# Designing a nanobody against a DUF1259 protein

The target was a DUF1259 domain-containing protein from Bacillaceae, and the sequence used may represent one domain of it. The site combined a helical face with neighboring strands.

Target sequence: MIENMAINEESIHKTGRALCLGRVALLQKEVTEFVATIIKQGIIVSSIHNEWLCDDPNLIYVNIEDVDDPLNFAKKVRRALCK

Starting nanobody (VHH): QVQLQESGGGLVQAGGSLKLSCTASGLTYNVEILGWFRQIARKKREFVASIIVDTDKKNYLDSVKGRFIISRDDAKNTLYLQMNSLKPEDTAVYYCAAIQLGFSGGSSELYHYWGQGTQVTVSS

All structures and binding outcomes here were predicted computationally, and none was measured. Residues are numbered sequentially along each chain, without an antibody numbering scheme.

In the starting model, the binder's CDR1, CDR2 and framework lay against the target helix bearing T32, A36, I39 and K40. CDR3 reached across to the strand residues V45, I48 and N50. Each candidate was made from the current lead, the best design up to that point, and compared with it.

## 1. G106S

Scoring G106S suggested much poorer binding. The binder's G106, in CDR3, had only grazed target N50, and the serine variant could not be placed reliably on the target. So slight a contact did not explain the loss.

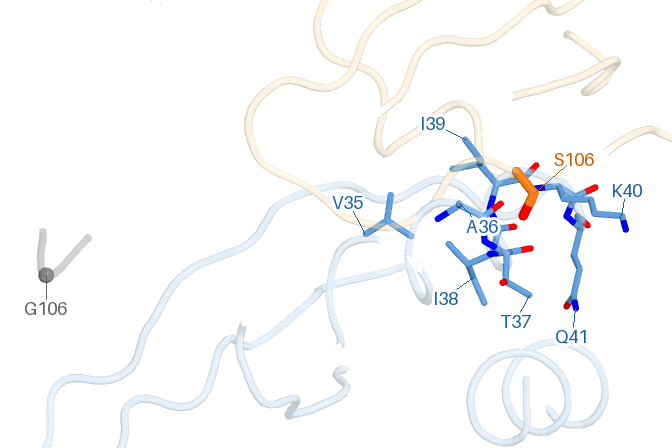
G106S overlaid on the earlier pose near target V35 to Q41, with the old side chain gray, the new one orange and target residues blue. The close-ups each come from a single predicted structure, whose polar contacts are dashed; the description keeps to bonds found in a majority of the models.

## 2. L101R/S108G

The L101R/S108G variant was predicted to fall far short of the current lead. In CDR3, L101 had rested against target T32 and I48, while S108 met I48 and H49 and made a backbone hydrogen bond with N50. No reliable pose remained. Either the charge in a largely nonpolar contact or the loss of the serine side chain could have been responsible.

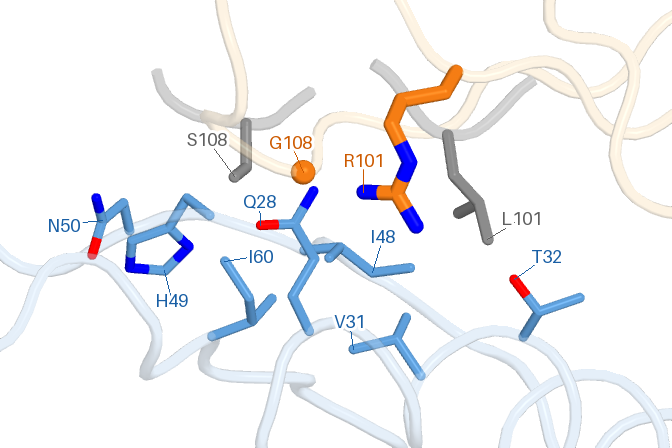
L101R/S108G with target T32, I48, H49 and N50.

## 3. I33M/K57R/F103I/L110I

I33M/K57R/F103I/L110I greatly weakened the modelled interaction and left the pose uncertain. Binder I33 had covered target T32, V35 and A36, and K57 had formed a salt bridge with E33. F103 had met target Q28, V31, I48 and I60, and L110 had met V45 and I48. Each substitution preserved chemical class, so shape may have mattered, although none could be singled out.

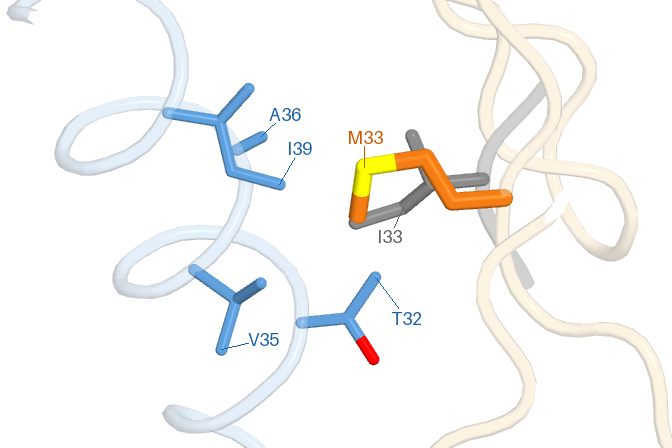
I33M with target T32, V35, A36 and I39.

## 4. N59Q/L101H

Applied to the current lead, N59Q/L101H strongly disfavored predicted binding. The binder's N59, in CDR2, had lain against target K40, and L101 against T32 and I48. The variant had no dependable pose. A polar histidine may have replaced leucine poorly, but the longer amide at 59 could also have contributed.

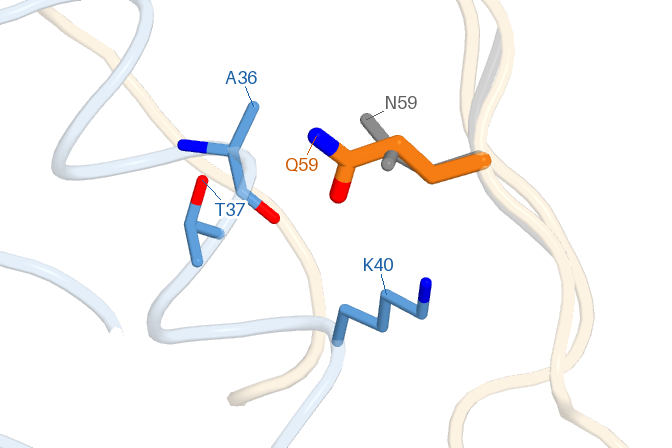
N59Q overlaid on the earlier pose, with target A36, T37 and K40.

## 5. I33H/G106S

With I33H/G106S, predicted affinity fell sharply and the binder's position became uncertain. Histidine put a polar ring where the CDR1 isoleucine had covered target T32, V35 and A36. However, G106S alone had already caused a large loss in this background, so the comparison said little about position 33.

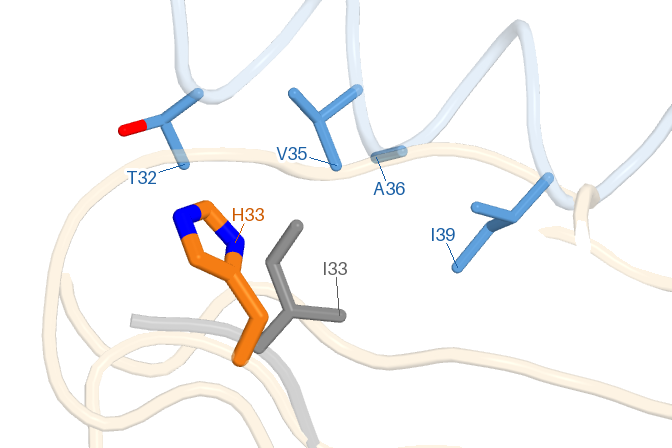
I33H overlaid on the earlier pose, with target T32, V35, A36 and I39.

## 6. S107E

Scoring S107E suggested better binding, and this candidate became the current lead. Serine and glutamate at this CDR3 position both merely brushed target N50. Elsewhere, binder K65 no longer sat near target K40, which may have eased repulsion, but no new contact explained the gain.

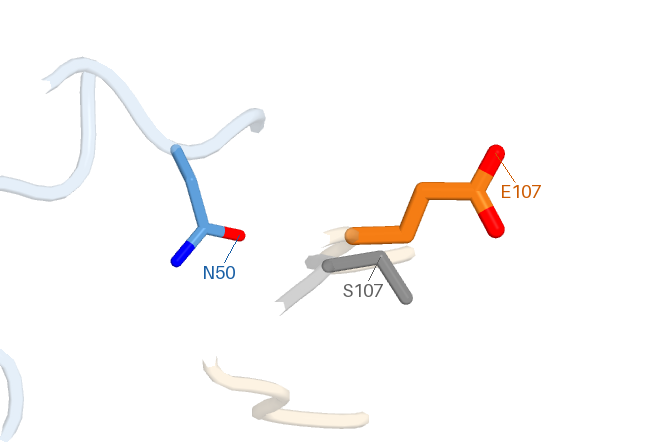
S107E with target N50.

## 7. S108K

The S108K variant underperformed the current lead in predicted binding. In the lead, binder S108 touched target I48 and hydrogen-bonded to N50 through both backbone and side chain. Lysine only leaned against N50, and binder H112 also lost its hydrogen bond to the backbone of target V45. A small hydroxyl side chain appeared to suit this spot better than a long, charged one.

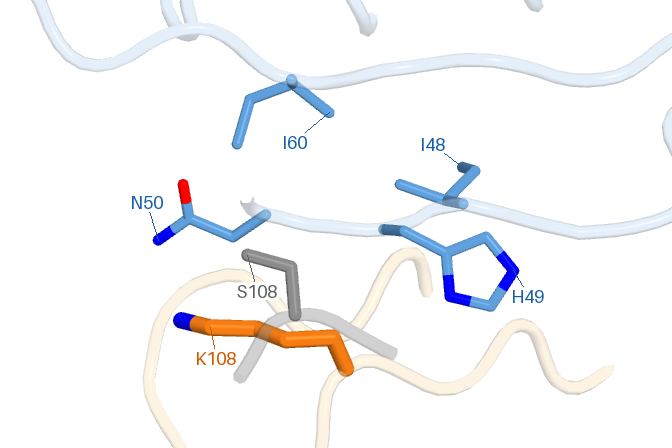
S108K with target I48, H49, N50 and I60.

## 8. E107Y/H112L

E107Y/H112L weakened the modelled interaction. Binder Y107 gained a backbone hydrogen bond with target N50, but L112 made no lasting contact where histidine had bonded to the V45 backbone. Leucine's side chain cannot hydrogen-bond, which may have contributed, though the two substitutions were not separated.

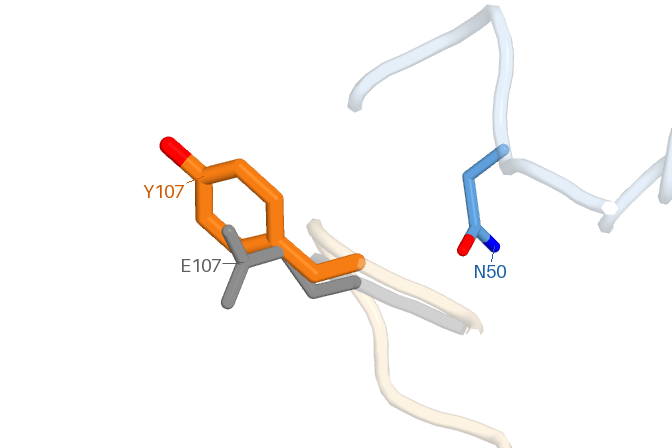
E107Y with target N50.

## 9. G105D/G106S

G105D/G106S favored predicted binding and was carried forward. Binder position 105 kept its backbone hydrogen bond with target N50, and 106 still only grazed that residue. Binder I99 gained contact with target V35, while K65 returned to the vicinity of K40, so avoiding that like-charge pair was not required for improvement.

Replacing two glycines may have restrained the loop usefully. Since G106S had been costly in the starting design, its effect apparently depended on its neighbors, now D105 and E107.

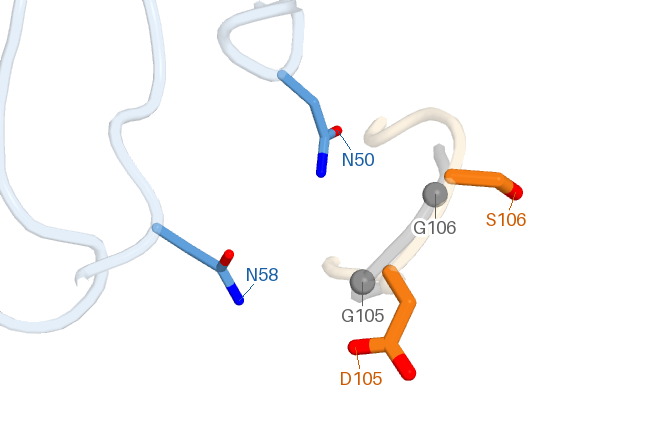
G105D/G106S with target N50 and N58.

## 10. K57R/S104E/D105I/E107S

With K57R/S104E/D105I/E107S, predicted affinity dropped steeply, and no reliable pose emerged. Binder K57 had paired with target E33, and S104 and D105 had made backbone hydrogen bonds with N50. Such bonds depend on loop shape, which new side chains can alter. The candidate also reversed the favorable S107E, leaving several possible causes.

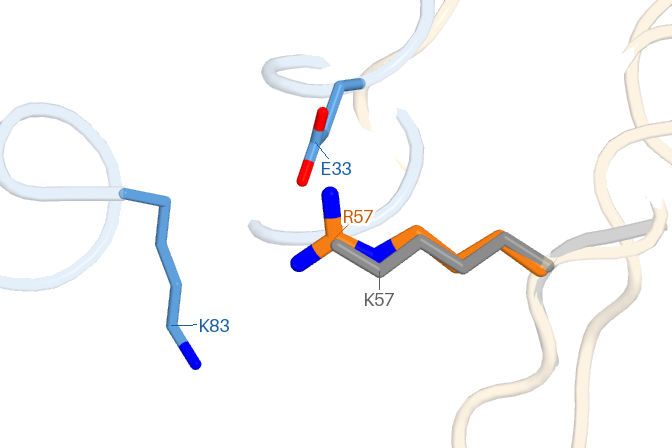
K57R overlaid on the earlier pose, with target E33 and K83.

## 11. S108A

Scoring S108A suggested far poorer binding, with no dependable placement on the target. Alanine differs from serine only by lacking the hydroxyl, which had hydrogen-bonded to target N50 as the residue nestled against I48. Together with S108K, this pointed to the hydroxyl as an anchor for CDR3.

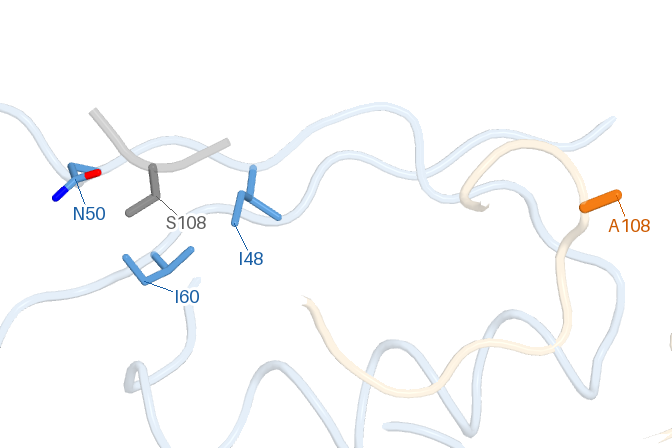
S108A overlaid on the earlier pose, with target I48, N50 and I60.

## 12. L101Q/F103A/D105H/L110P

The L101Q/F103A/D105H/L110P variant trailed the current lead by a wide predicted margin and lacked a reliable pose. Binder L101, F103 and L110 had together covered target Q28, V31, T32, V45 and I48, while D105 had bonded to N50. The substitutions removed much hydrophobic surface and put a backbone-constraining proline in CDR3, any part of which might have been harmful.

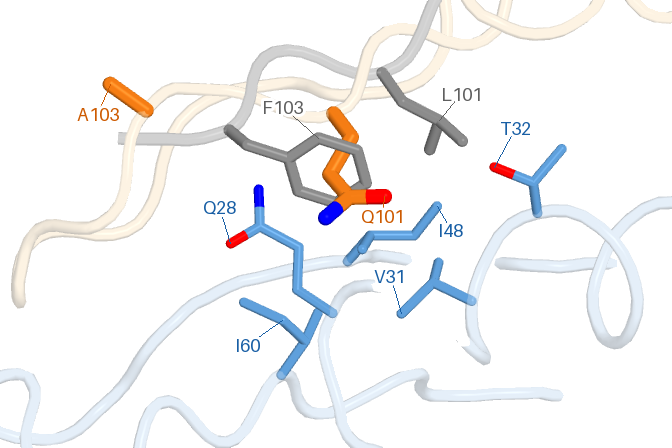
L101Q/F103A with target Q28, V31, T32, I48 and I60.

## 13. K57R/S108I

K57R/S108I greatly weakened the modelled interaction, leaving the pose unresolved. Isoleucine could not reproduce the side-chain hydrogen bond from binder S108 to target N50, consistent with the alanine and lysine results. Arginine retained the charge that K57 had offered target E33, but it was never tested alone and its effect remained unknown.

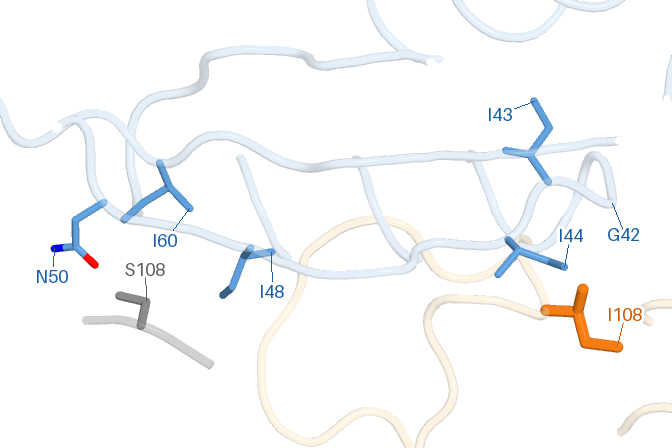
S108I overlaid on the earlier pose, with target I48, N50 and I60.

## 14. E32K/G102R/E109S/L110Y

E32K/G102R/E109S/L110Y favored predicted binding and became the current lead. Binder Y110 kept leucine's contacts with target V45 and I48 and also reached S47, as a broad ring lying along a strand can. Binder K32 only brushed target T32, and R102 and S109 only brushed I48.

Binder L101 added target V31, and E107 gained a backbone hydrogen bond with N50. K57 kept its salt bridge but lost its close packing with target E33, and H112 lost its bond to V45. Tyrosine was a plausible contributor, but its effect was not isolated.

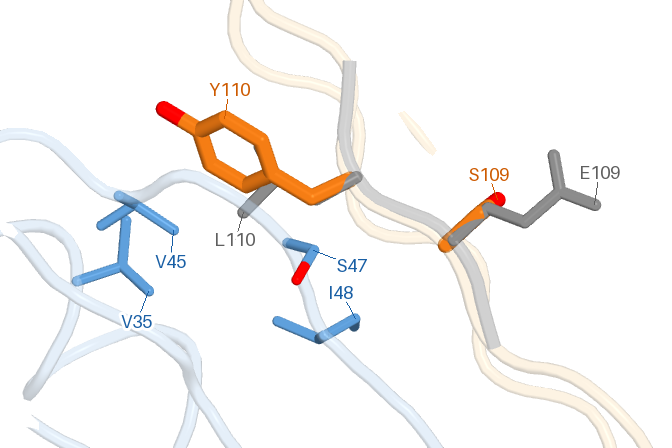
E109S/L110Y with target V35, V45, S47 and I48.

## 15. L101F/S104D/S109M/Y110Q

With L101F/S104D/S109M/Y110Q, predicted affinity fell sharply. Binder F101 added contact with target V35, and M109 still grazed I48. Q110 hydrogen-bonded to the backbone of target V45 but gave up S47. Binder positions 104, 105 and 107 all lost their backbone bonds with target N50, and S108 left I48. Added contacts, including some with the helix, apparently could not offset this loosening of CDR3 from the strand.

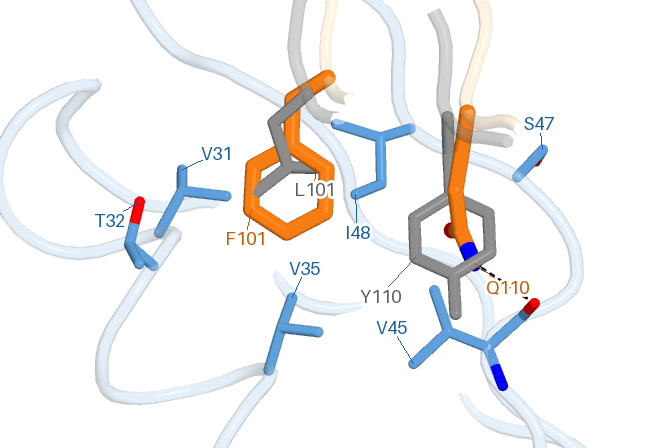
L101F/Y110Q with target V31, T32, V35, V45, S47 and I48.

## 16. Y110F

Scoring Y110F suggested essentially unchanged binding, and the lead kept its tyrosine. Phenylalanine covered the same target residues, V45, S47 and I48, although binder E107 lost its backbone bond with N50. The tyrosine hydroxyl therefore seemed dispensable, with the ring supplying the contact.

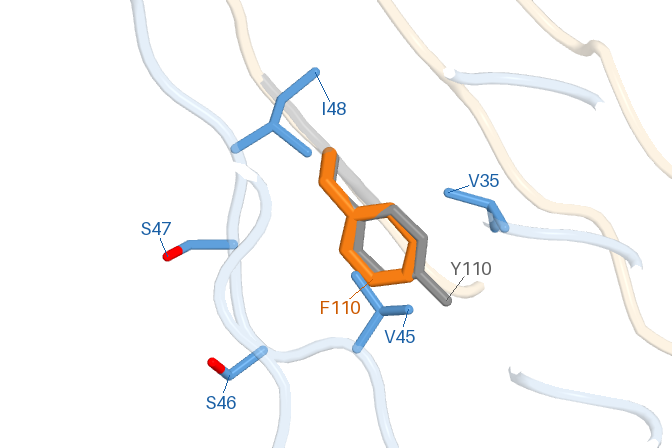
Y110F with target V45, S47 and I48.

## 17. E107R

The E107R variant roughly matched the current lead in predicted binding, and glutamate was retained. Both residues hydrogen-bonded to target N50 through the backbone, which may explain why reversing the charge mattered little. The earlier gain from S107E was thus hard to attribute to negative charge alone.

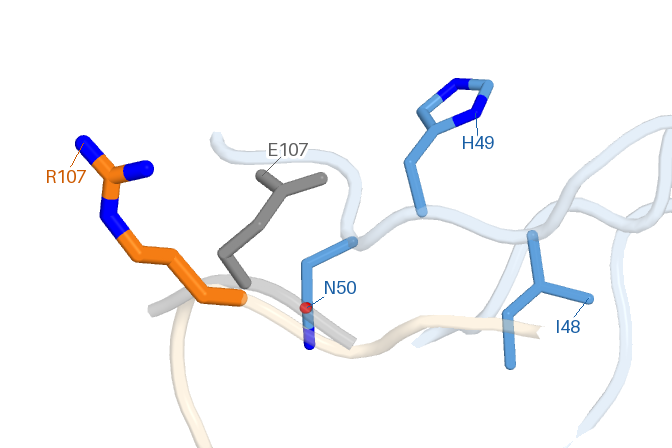
E107R with target I48, H49 and N50.

## 18. S106D/Y110R

S106D/Y110R greatly weakened the modelled interaction. Binder Y110 had covered target V45, S47 and I48, and S106 had grazed N50, but neither replacement kept a stable contact. Binder positions 104, 105 and 107 again lost their bonds with N50, despite contacts gained on the helix. Arginine probably suited the largely nonpolar patch poorly, although D106 may also have disturbed the loop.

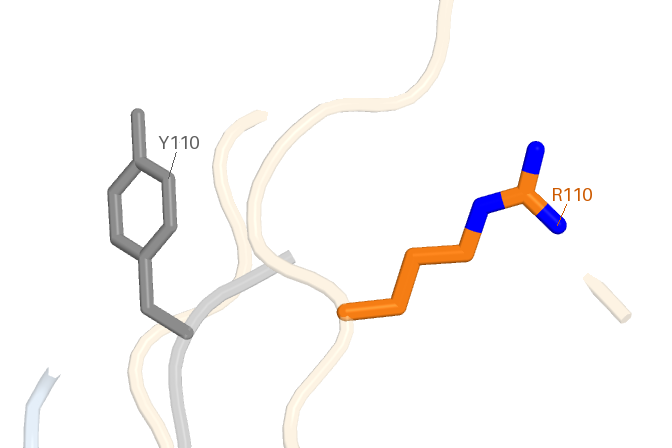
Y110R with the earlier binder overlaid on the new pose and no target residue near enough to be drawn.

## The final design

Candidate 14 was the best overall, carrying E32K/G102R/G105D/G106S/S107E/E109S/L110Y. It was predicted to bind far better than the starting design, with moderate confidence in the interface.

Final sequence: QVQLQESGGGLVQAGGSLKLSCTASGLTYNVKILGWFRQIARKKREFVASIIVDTDKKNYLDSVKGRFIISRDDAKNTLYLQMNSLKPEDTAVYYCAAIQLRFSDSESSYYHYWGQGTQVTVSS

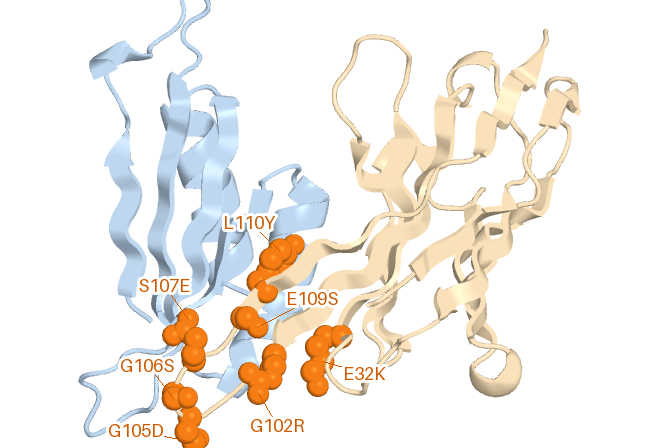
The final complex, with the target pale blue, the binder pale orange and side chains that differ from the start as orange spheres.

## What the predictions favor

The predictions favored a CDR3 held against the target strand around N50. Serine at binder position 108 was the clearest requirement, supported by backbone hydrogen bonds from 104, 105 and 107. Position 107 accepted either charge. At 110, tyrosine and phenylalanine served about equally well over target V45, S47 and I48.

Every lead retained hydrophobic binder residues at I33, F47, I52, L101 and F103 against the helix and adjoining strand. The final model also had salt bridges from binder K57 to target E33 and from K44 to D66. These positions were changed only in combinations or not at all, so their individual importance is less certain.

The predictions argued against removing the hydroxyl at 108, against combinations that put polar side chains at 101 or replaced the ring at 110 with glutamine or arginine, and against trading hydrogen bonds with target N50 for extra helix contact. Position 106 was best judged together with its loop neighbors.